# A helical minibinder on an MmcQ/YjbR family protein

The surface covered by the binder was a stretch of β-sheet, with its adjoining loops and helices, on an MmcQ/YjbR family DNA-binding protein from Mucilaginibacter. It presented aromatic rings and a methionine, interspersed with basic side chains and backbone groups free to form hydrogen bonds.

Target sequence: MASPTMAFMQFIRGYLLPLPGVTESMHFEDPAFYVNGKMLAIVKVKDYMLSIHTIERDKWMTADPHTFFITPHFINYKYMLVRLETVSLADVKELIITAYVTRATKKLIKDYEEMKLNGDLNDKTDD

Starting sequence of the 87-residue minibinder: GEDLEDLLDDLEFMLYSKLPDEEVDEVIESLKSALKKAKKDEEAEEFIEKLLKRIKKIFEKYVGKGAAKQLAKQVKYQVEQFIFNQQ

Folding the sequences together gives this model.
Amino acid sequence: MASPTMAFMQFIRGYLLPLPGVTESMHFEDPAFYVNGKMLAIVKVKDYMLSIHTIERDKWMTADPHTFFITPHFINYKYMLVRLETVSLADVKELIITAYVTRATKKLIKDYEEMKLNGDLNDKTDD
Amino acid sequence: GEDLEDLLDDLEFMLYSKLPDEEVDEVIESLKSALKKAKKDEEAEEFIEKLLKRIKKIFEKYVGKGAAKQLAKQVKYQVEQFIFNQQ
């Protein structure tokens, strides 16, 4: 039986890794995802949380401050913590795409848009 | 600029809680200084390579050899991507 963490890893790898230029590496015990040499997200395995780059932090935290939050460490960074037990996968997909288009190059975004038009991306949304 | 600040923020965020705060600050300030000079002086690239080796030694003191090797490779990758994107 897959643990909740393994199920989430299956989902996030399936969604992130097909995006042009996205790579995964291990940050100690936590999987981390990058594009263009910039961090997109870290799955904090032991905490069952996602740390993700976002330019819309206030929007998310206002909508659901239990699920979307920061600690004092995060005040000066454009990252947000996400409780995986309460977040919807649709919101995770939105967070991922915003992070990607913010941090990828123009060329990579163009490649992504072409893949979308050709139906080559895993673009399912579940609540 | 903005790309340098993004890199340094990502690296600082990545290193937080893995090294003492003073060491994180020193690593980040050293990289900031070196990368600002590299924009102005191509000879600084050798200086950056030497700095990355010293940073790896710092990692080894706190996180063990295997983890330090992986972390140093990731730092080097991000620094190299930053330098490439400046062209």

The binder approached mainly through its first and fourth helices. The first placed acidic residues against target Lys38 and Arg103, and Phe13 among target Met39, His73, Phe74, Tyr77 and Tyr79. The fourth lay across target Tyr34, Asn36 and Gly37.

All structures and binding outcomes here were computed, not measured. Each mutant was made from, and compared with, the best design so far, called the template. All mutations were in the binder.

## Asp10 to Val

Changing Asp10 to Val, in the first helix, made the binder a worse predicted partner for the target. The aspartate had formed a salt bridge with target Arg103 and hydrogen bonds with target Tyr79 and the backbone of target Met39, against which it also rested. Valine could supply none of these polar interactions, which may explain why the mutant had no reliable docking position.

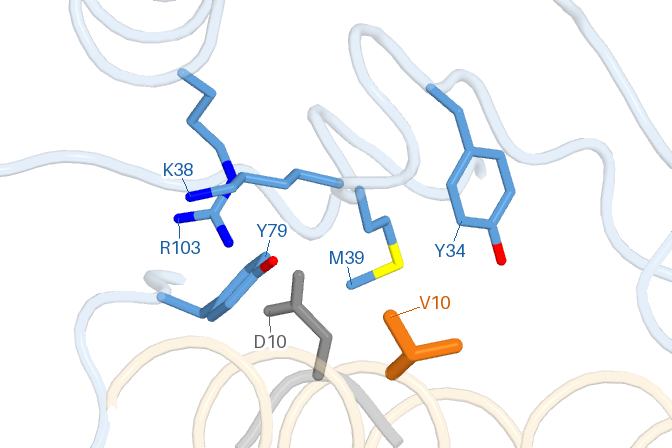
Asp10 to Val, with the old side chain in gray, the new one in orange, and target residues including Met39, Tyr79 and Arg103 in blue. Here and below, any dashes link polar atoms that lie close in one sampled model; only those that persist from model to model count as bonds in the text.

## Asp10 to Pro

The binder was next changed by Asp10 to Pro, and the predicted consequence was impaired binding. Again its placement on the target was uncertain. Proline removed the carboxylate and may also have strained the helix, although the valine result suggested that losing the polar group was damaging enough.

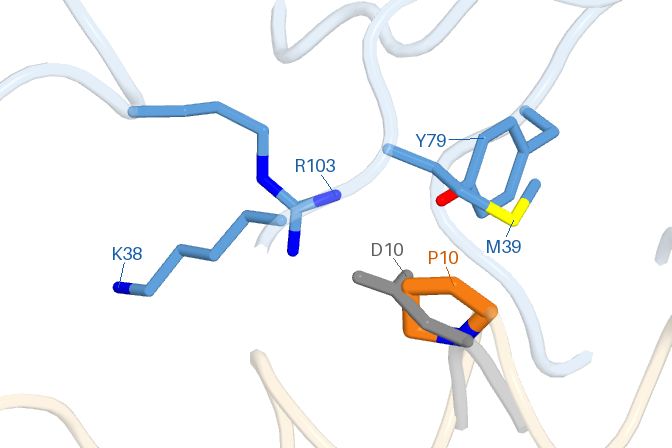
Asp10 to Pro, superimposed on the template's pose beside target Lys38, Met39, Tyr79 and Arg103.

## Gln78 to Met

When Gln78 to Met was introduced into the fourth helix, computed affinity rose sharply. Glutamine had lain against target Tyr34 and Gly37 and hydrogen-bonded to the glycine's backbone. Methionine kept only the contact with Tyr34. A flexible, nonpolar side chain probably suited the aromatic ring better and cost less to remove from water than an amide did. This mutant became the template.

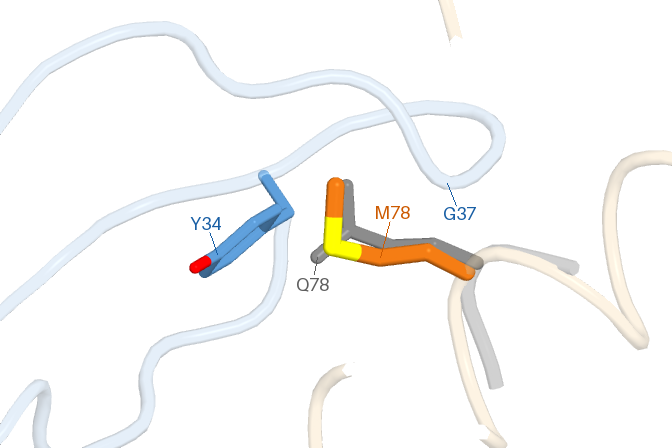
Gln78 to Met beside target Tyr34 and Gly37.

## Asp10 to Thr

The Asp10 to Thr mutant was predicted to engage the target far less strongly than the new template did. No dependable bound arrangement emerged. Threonine offered a hydroxyl but no charge, and apparently could not replace the carboxylate that linked target Met39, Tyr79 and Arg103.

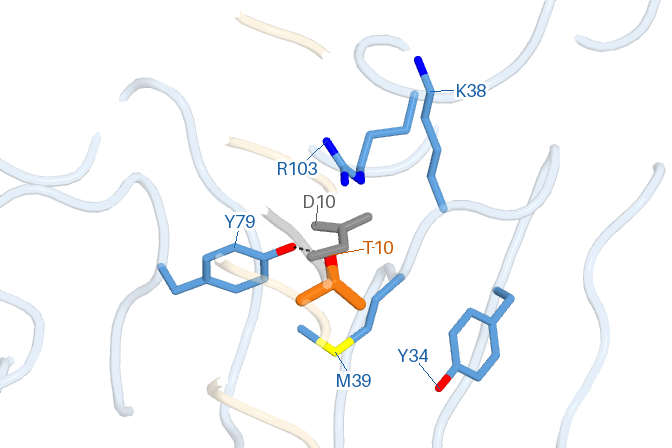
Asp10 to Thr with target Tyr34, Lys38, Met39, Tyr79 and Arg103.

## Phe13 to Tyr

Carrying Phe13 to Tyr in its first helix, the binder formed a weaker modelled interaction than the template did. The ring still met target Met39, Phe74 and Tyr79, and the tyrosine gained a hydrogen bond to target Ser51, but contact with target Tyr77 was lost. The new bond seemingly did not repay the altered packing and the cost of placing a hydroxyl in a largely nonpolar site.

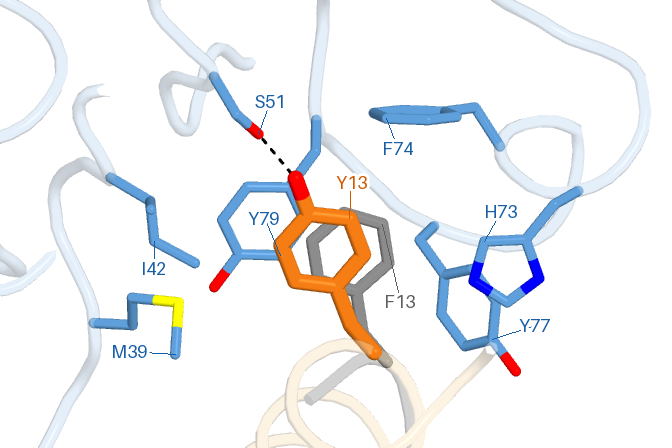
Phe13 to Tyr among target residues including Met39, Ser51, Phe74, Tyr77 and Tyr79.

## Asp21 to Lys

The Asp21 to Lys mutant was expected to bind more tightly than the template. Neither side chain, at this position in the second helix, touched the target consistently. Elsewhere, binder Met14 lost its backbone hydrogen bond to target His27 and its contact with target Met39, and binder Tyr16 parted from target His73. The contacts therefore did not explain the gain. Lys21 was carried forward with Met78.

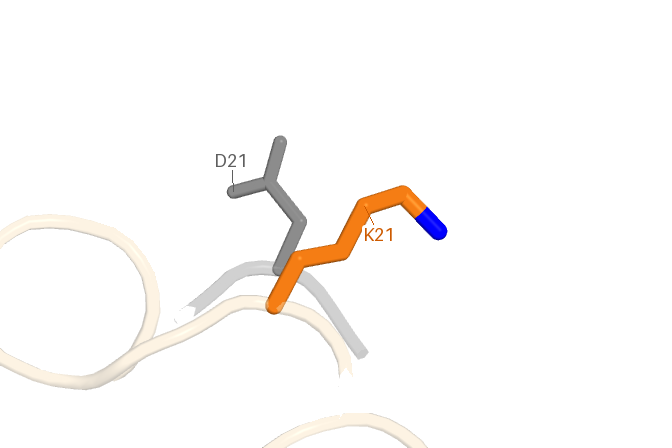
Asp21 to Lys, with no target residue near enough to be shown.

## Ala67 to Asp

Changing Ala67 to Asp, in the fourth helix, made little difference to predicted binding. In this template the alanine had no persistent partner on the target. Aspartate reached target Phe28, while binder Gln70 came to rest against target Met26 and hydrogen-bonded to its backbone. The cost of holding a charge beside a nonpolar ring may have offset these additions, and Ala67 was retained.

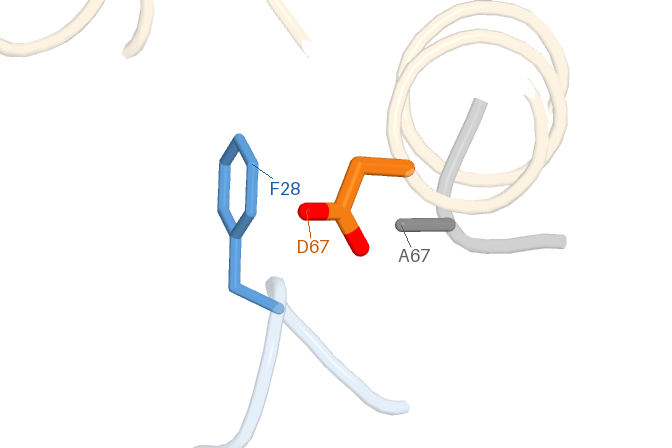
Ala67 to Asp beside target Phe28.

## Asn85 to Ala

The binder was altered by Asn85 to Ala, near the end of the fourth helix, and a loss of predicted binding followed. The asparagine had hydrogen-bonded to target Asn36, which alanine only grazed. Binder Tyr77 also gave up its packing and hydrogen bond at target Gly37 for a hydrogen bond to target Thr23, and binder Met78 reached target Met39. The amide thus appeared to help seat this helix on the target loop.

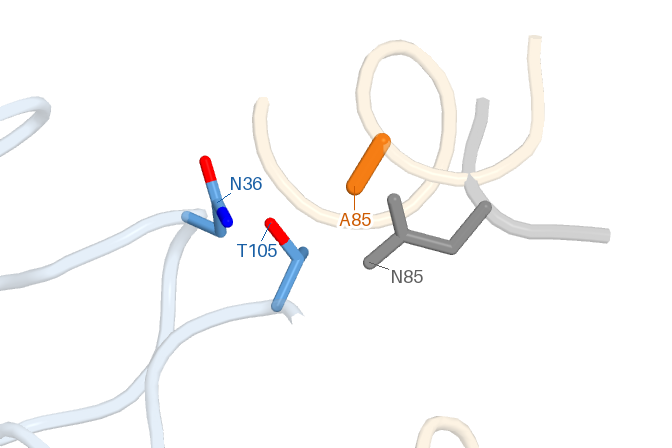
Asn85 to Ala near target Asn36 and Thr105.

## Phe13 to Leu

When Phe13 to Leu was put into the binder, computed affinity fell. Leucine still touched target Phe74, Tyr77 and Tyr79, but lost the contacts with target Met39 and His73, including a backbone hydrogen bond to the histidine. Binder Tyr16 moved onto that histidine, while packing lapsed between binder Asp6 and target Lys38 and between binder Tyr77 and target Tyr34. Together with the tyrosine mutant, this suggested a site suited to a full aromatic ring without a polar tip.

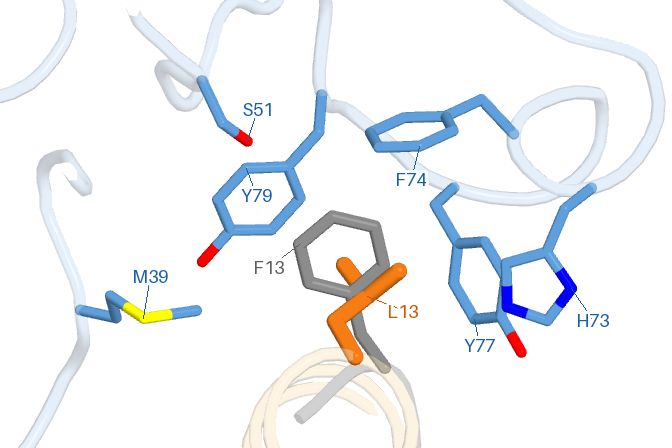
Phe13 to Leu among target residues including Met39, His73, Phe74, Tyr77 and Tyr79.

## Asp9 to Gly

In the prediction, the Asp9 to Gly mutant engaged the target about as strongly as the template did. This first-helix aspartate had leaned on target Tyr77, which glycine scarcely reached, and binder Asp6 gained a salt bridge with target Arg103. Either the original contact contributed little or the new ion pair compensated for it. The mutation was not kept.

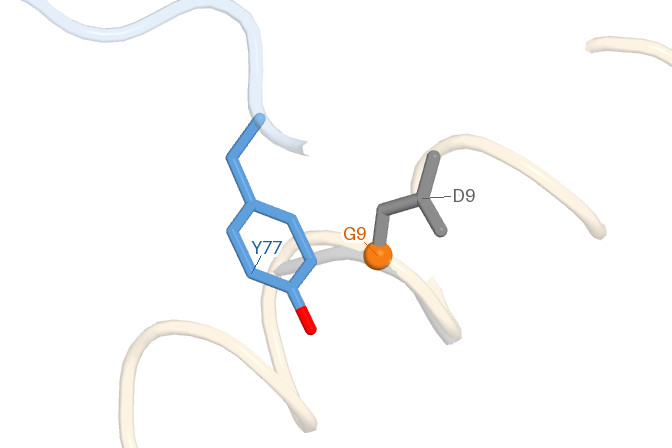
Asp9 to Gly beside target Tyr77.

## Asp10 to Glu

With Asp10 to Glu, the binder formed a far weaker predicted interaction than the template did. Glutamate preserved the hydrogen bond to target Tyr79 and the salt bridge with target Arg103, and lay against both. It lost the packing and backbone hydrogen bond at target Met39, however. Binder Asp3 also lost its salt bridge with target Lys38, while binder Tyr16 gained contact with target His73.

Charge alone was evidently insufficient. The replacements at this position together implied a need for a carboxylate held at aspartate's length, where it could meet the target backbone as well as the side chains.

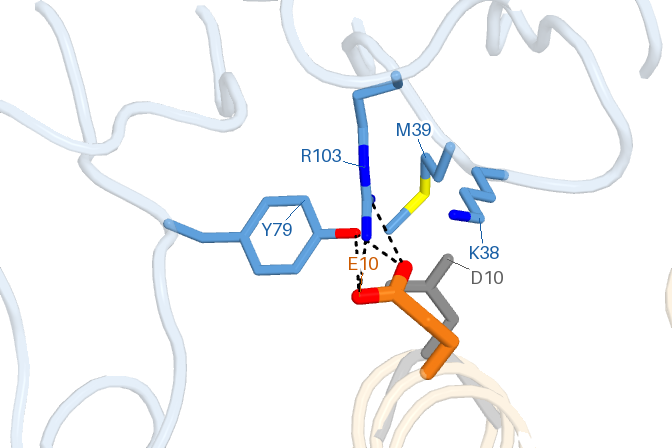
Asp10 to Glu with target Lys38, Met39, Tyr79 and Arg103.

## Ser17 to Pro

The Ser17 to Pro mutant was expected to hold the target more tightly than the template did. Serine had only brushed target His27 and His73. Proline settled against His73, and binder Met14 regained contact with target Met39. Although proline often disrupts helices, here, late in the first helix, its ring plausibly supplied useful nonpolar surface and adjusted the neighbouring backbone. Pro17 joined Lys21 and Met78 in the template.

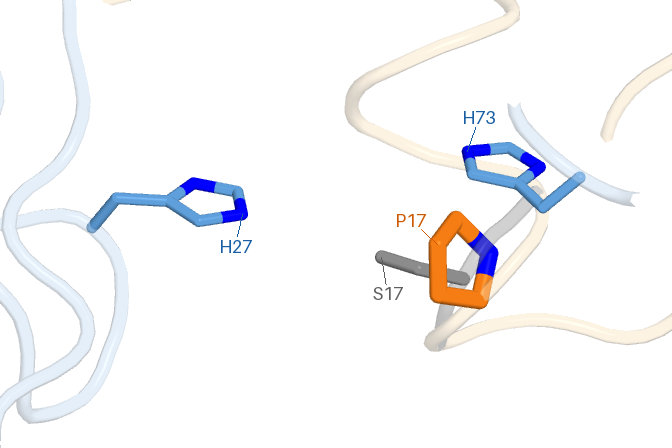
Ser17 to Pro near target His27 and His73.

## Met14 to Leu

Changing Met14 to Leu, in the first helix, worsened predicted binding. Both side chains met target His27 and Met39, so the visible differences lay elsewhere. Binder Val63 left target Phe28, binder Gln74 traded its hydrogen bond to target Ser25 for contact with target His27, and binder Tyr77 moved its hydrogen bond from target Gly37 to Thr23. Binder Asn85 gained packing against target Asn36. The branched leucine may have fitted less readily than methionine and shifted the seating of the other helices.

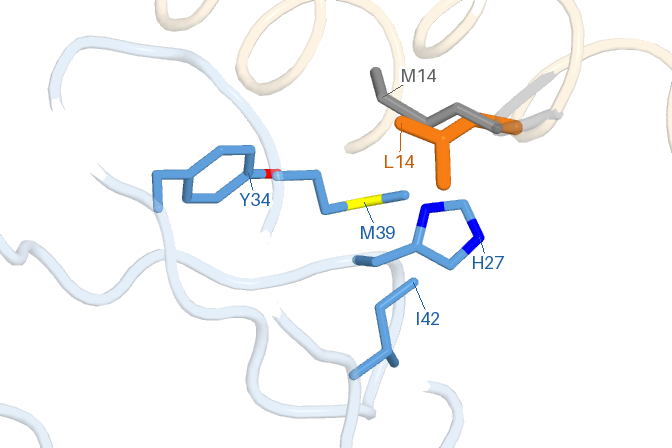
Met14 to Leu with target His27, Tyr34, Met39 and Ile42.

## Glu12 to Asp

The first helix was changed by Glu12 to Asp, and the computed result was weaker binding. Aspartate retained both the hydrogen bond and the packing with target Tyr77, and binder Tyr16 gained a backbone hydrogen bond to target His73. These contacts did not account for the decline, though aspartate's lower helix propensity was a possible cause.

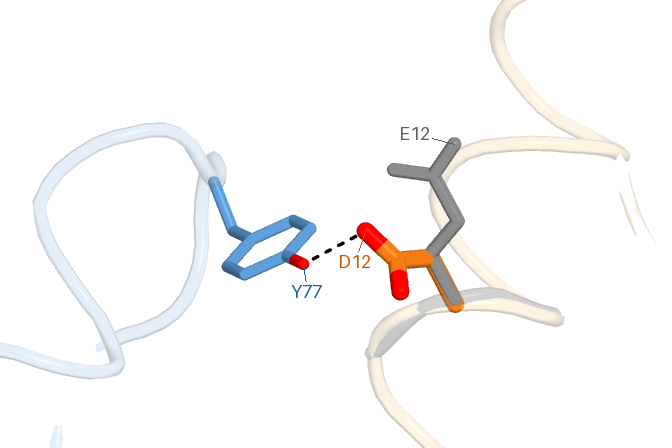
Glu12 to Asp beside target Tyr77.

## Gln81 to Glu

When Gln81 to Glu was placed in the fourth helix, predicted affinity dropped. Both residues rested on target Asn36 and Gly37, so the contacts offered no explanation. Partly burying a charge against this neutral loop may have been unfavorable.

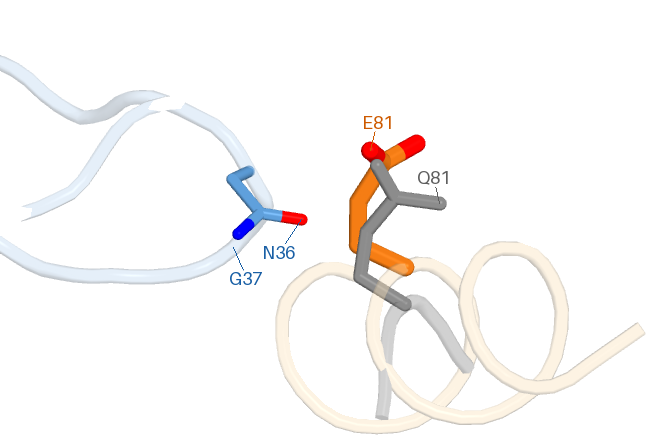
Gln81 to Glu beside target Asn36 and Gly37.

## Lys18 to Tyr

The Lys18 to Tyr mutant engaged the target less strongly in the model than the template did. Lysine, toward the end of the first helix, had lain along target Phe28. Tyrosine kept that contact and added packing and a hydrogen bond with target His27. Binder Gln74, Tyr77 and Met78 also gained contacts with target His27, Thr23 and Met39, respectively. However, binder Phe13 and Met14 both lost target Met39, and binder Val63 lost target Phe28. Accommodating the ring probably displaced packing worth more than it added.

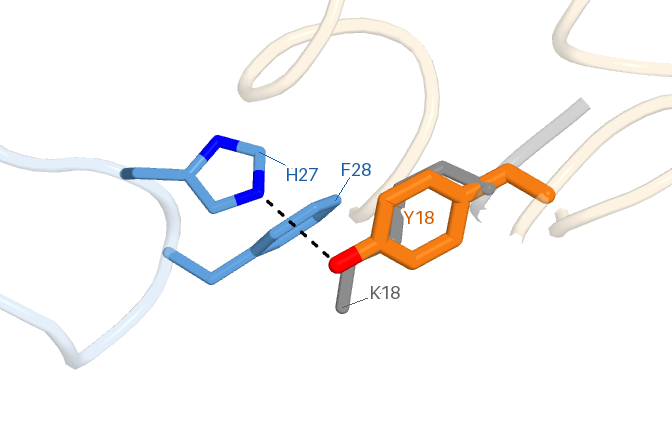
Lys18 to Tyr beside target His27 and Phe28.

## The resulting design

The best design combined Gln78 to Met, Asp21 to Lys and Ser17 to Pro. It was predicted to bind far better than the starting design, through a well-defined interface.

Final sequence: GEDLEDLLDDLEFMLYPKLPKEEVDEVIESLKSALKKAKKDEEAEEFIEKLLKRIKKIFEKYVGKGAAKQLAKQVKYMVEQFIFNQQ

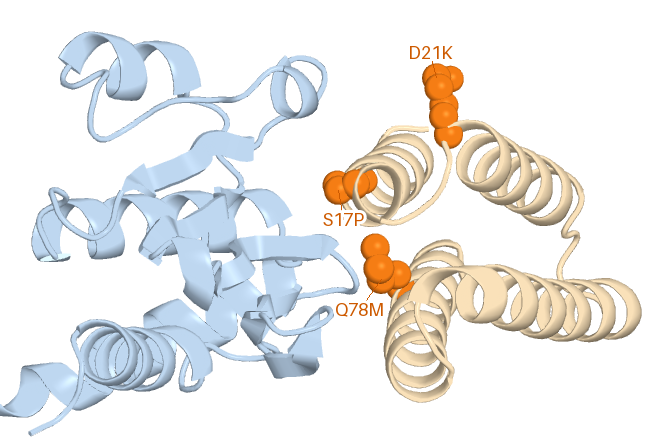
The final complex, with the target in pale blue, the binder in pale orange, and the mutated side chains Pro17, Lys21 and Met78 as orange spheres.

## What the target preferred

On the binder's first helix, the predictions favored aspartate at position 10, linking target Tyr79, Arg103 and the Met39 backbone. Nearby they favored phenylalanine at 13 for the aromatic cluster, flexible methionine at 14, glutamate at 12 against target Tyr77, and proline at 17 against target His73. On the fourth helix they favored methionine at 78 over target Tyr34, with neutral amides at 81 and 85 along the target's Asn36–Gly37 loop. Lysine was preferred to aspartate at binder position 21 for no evident reason at the interface, while positions 9 and 67 tolerated the changes tried.

The predictions argued against replacing binder Asp10, even with glutamate, and against adding a hydroxyl or removing the ring at 13. They also disfavored a shorter acid at 12, leucine at 14, a bulky ring at 18, a negative charge at 81 and truncation at 85. New hydrogen bonds were no guarantee of better predicted binding, particularly when they came at the expense of packing around target Met39 and the neighbouring aromatic rings.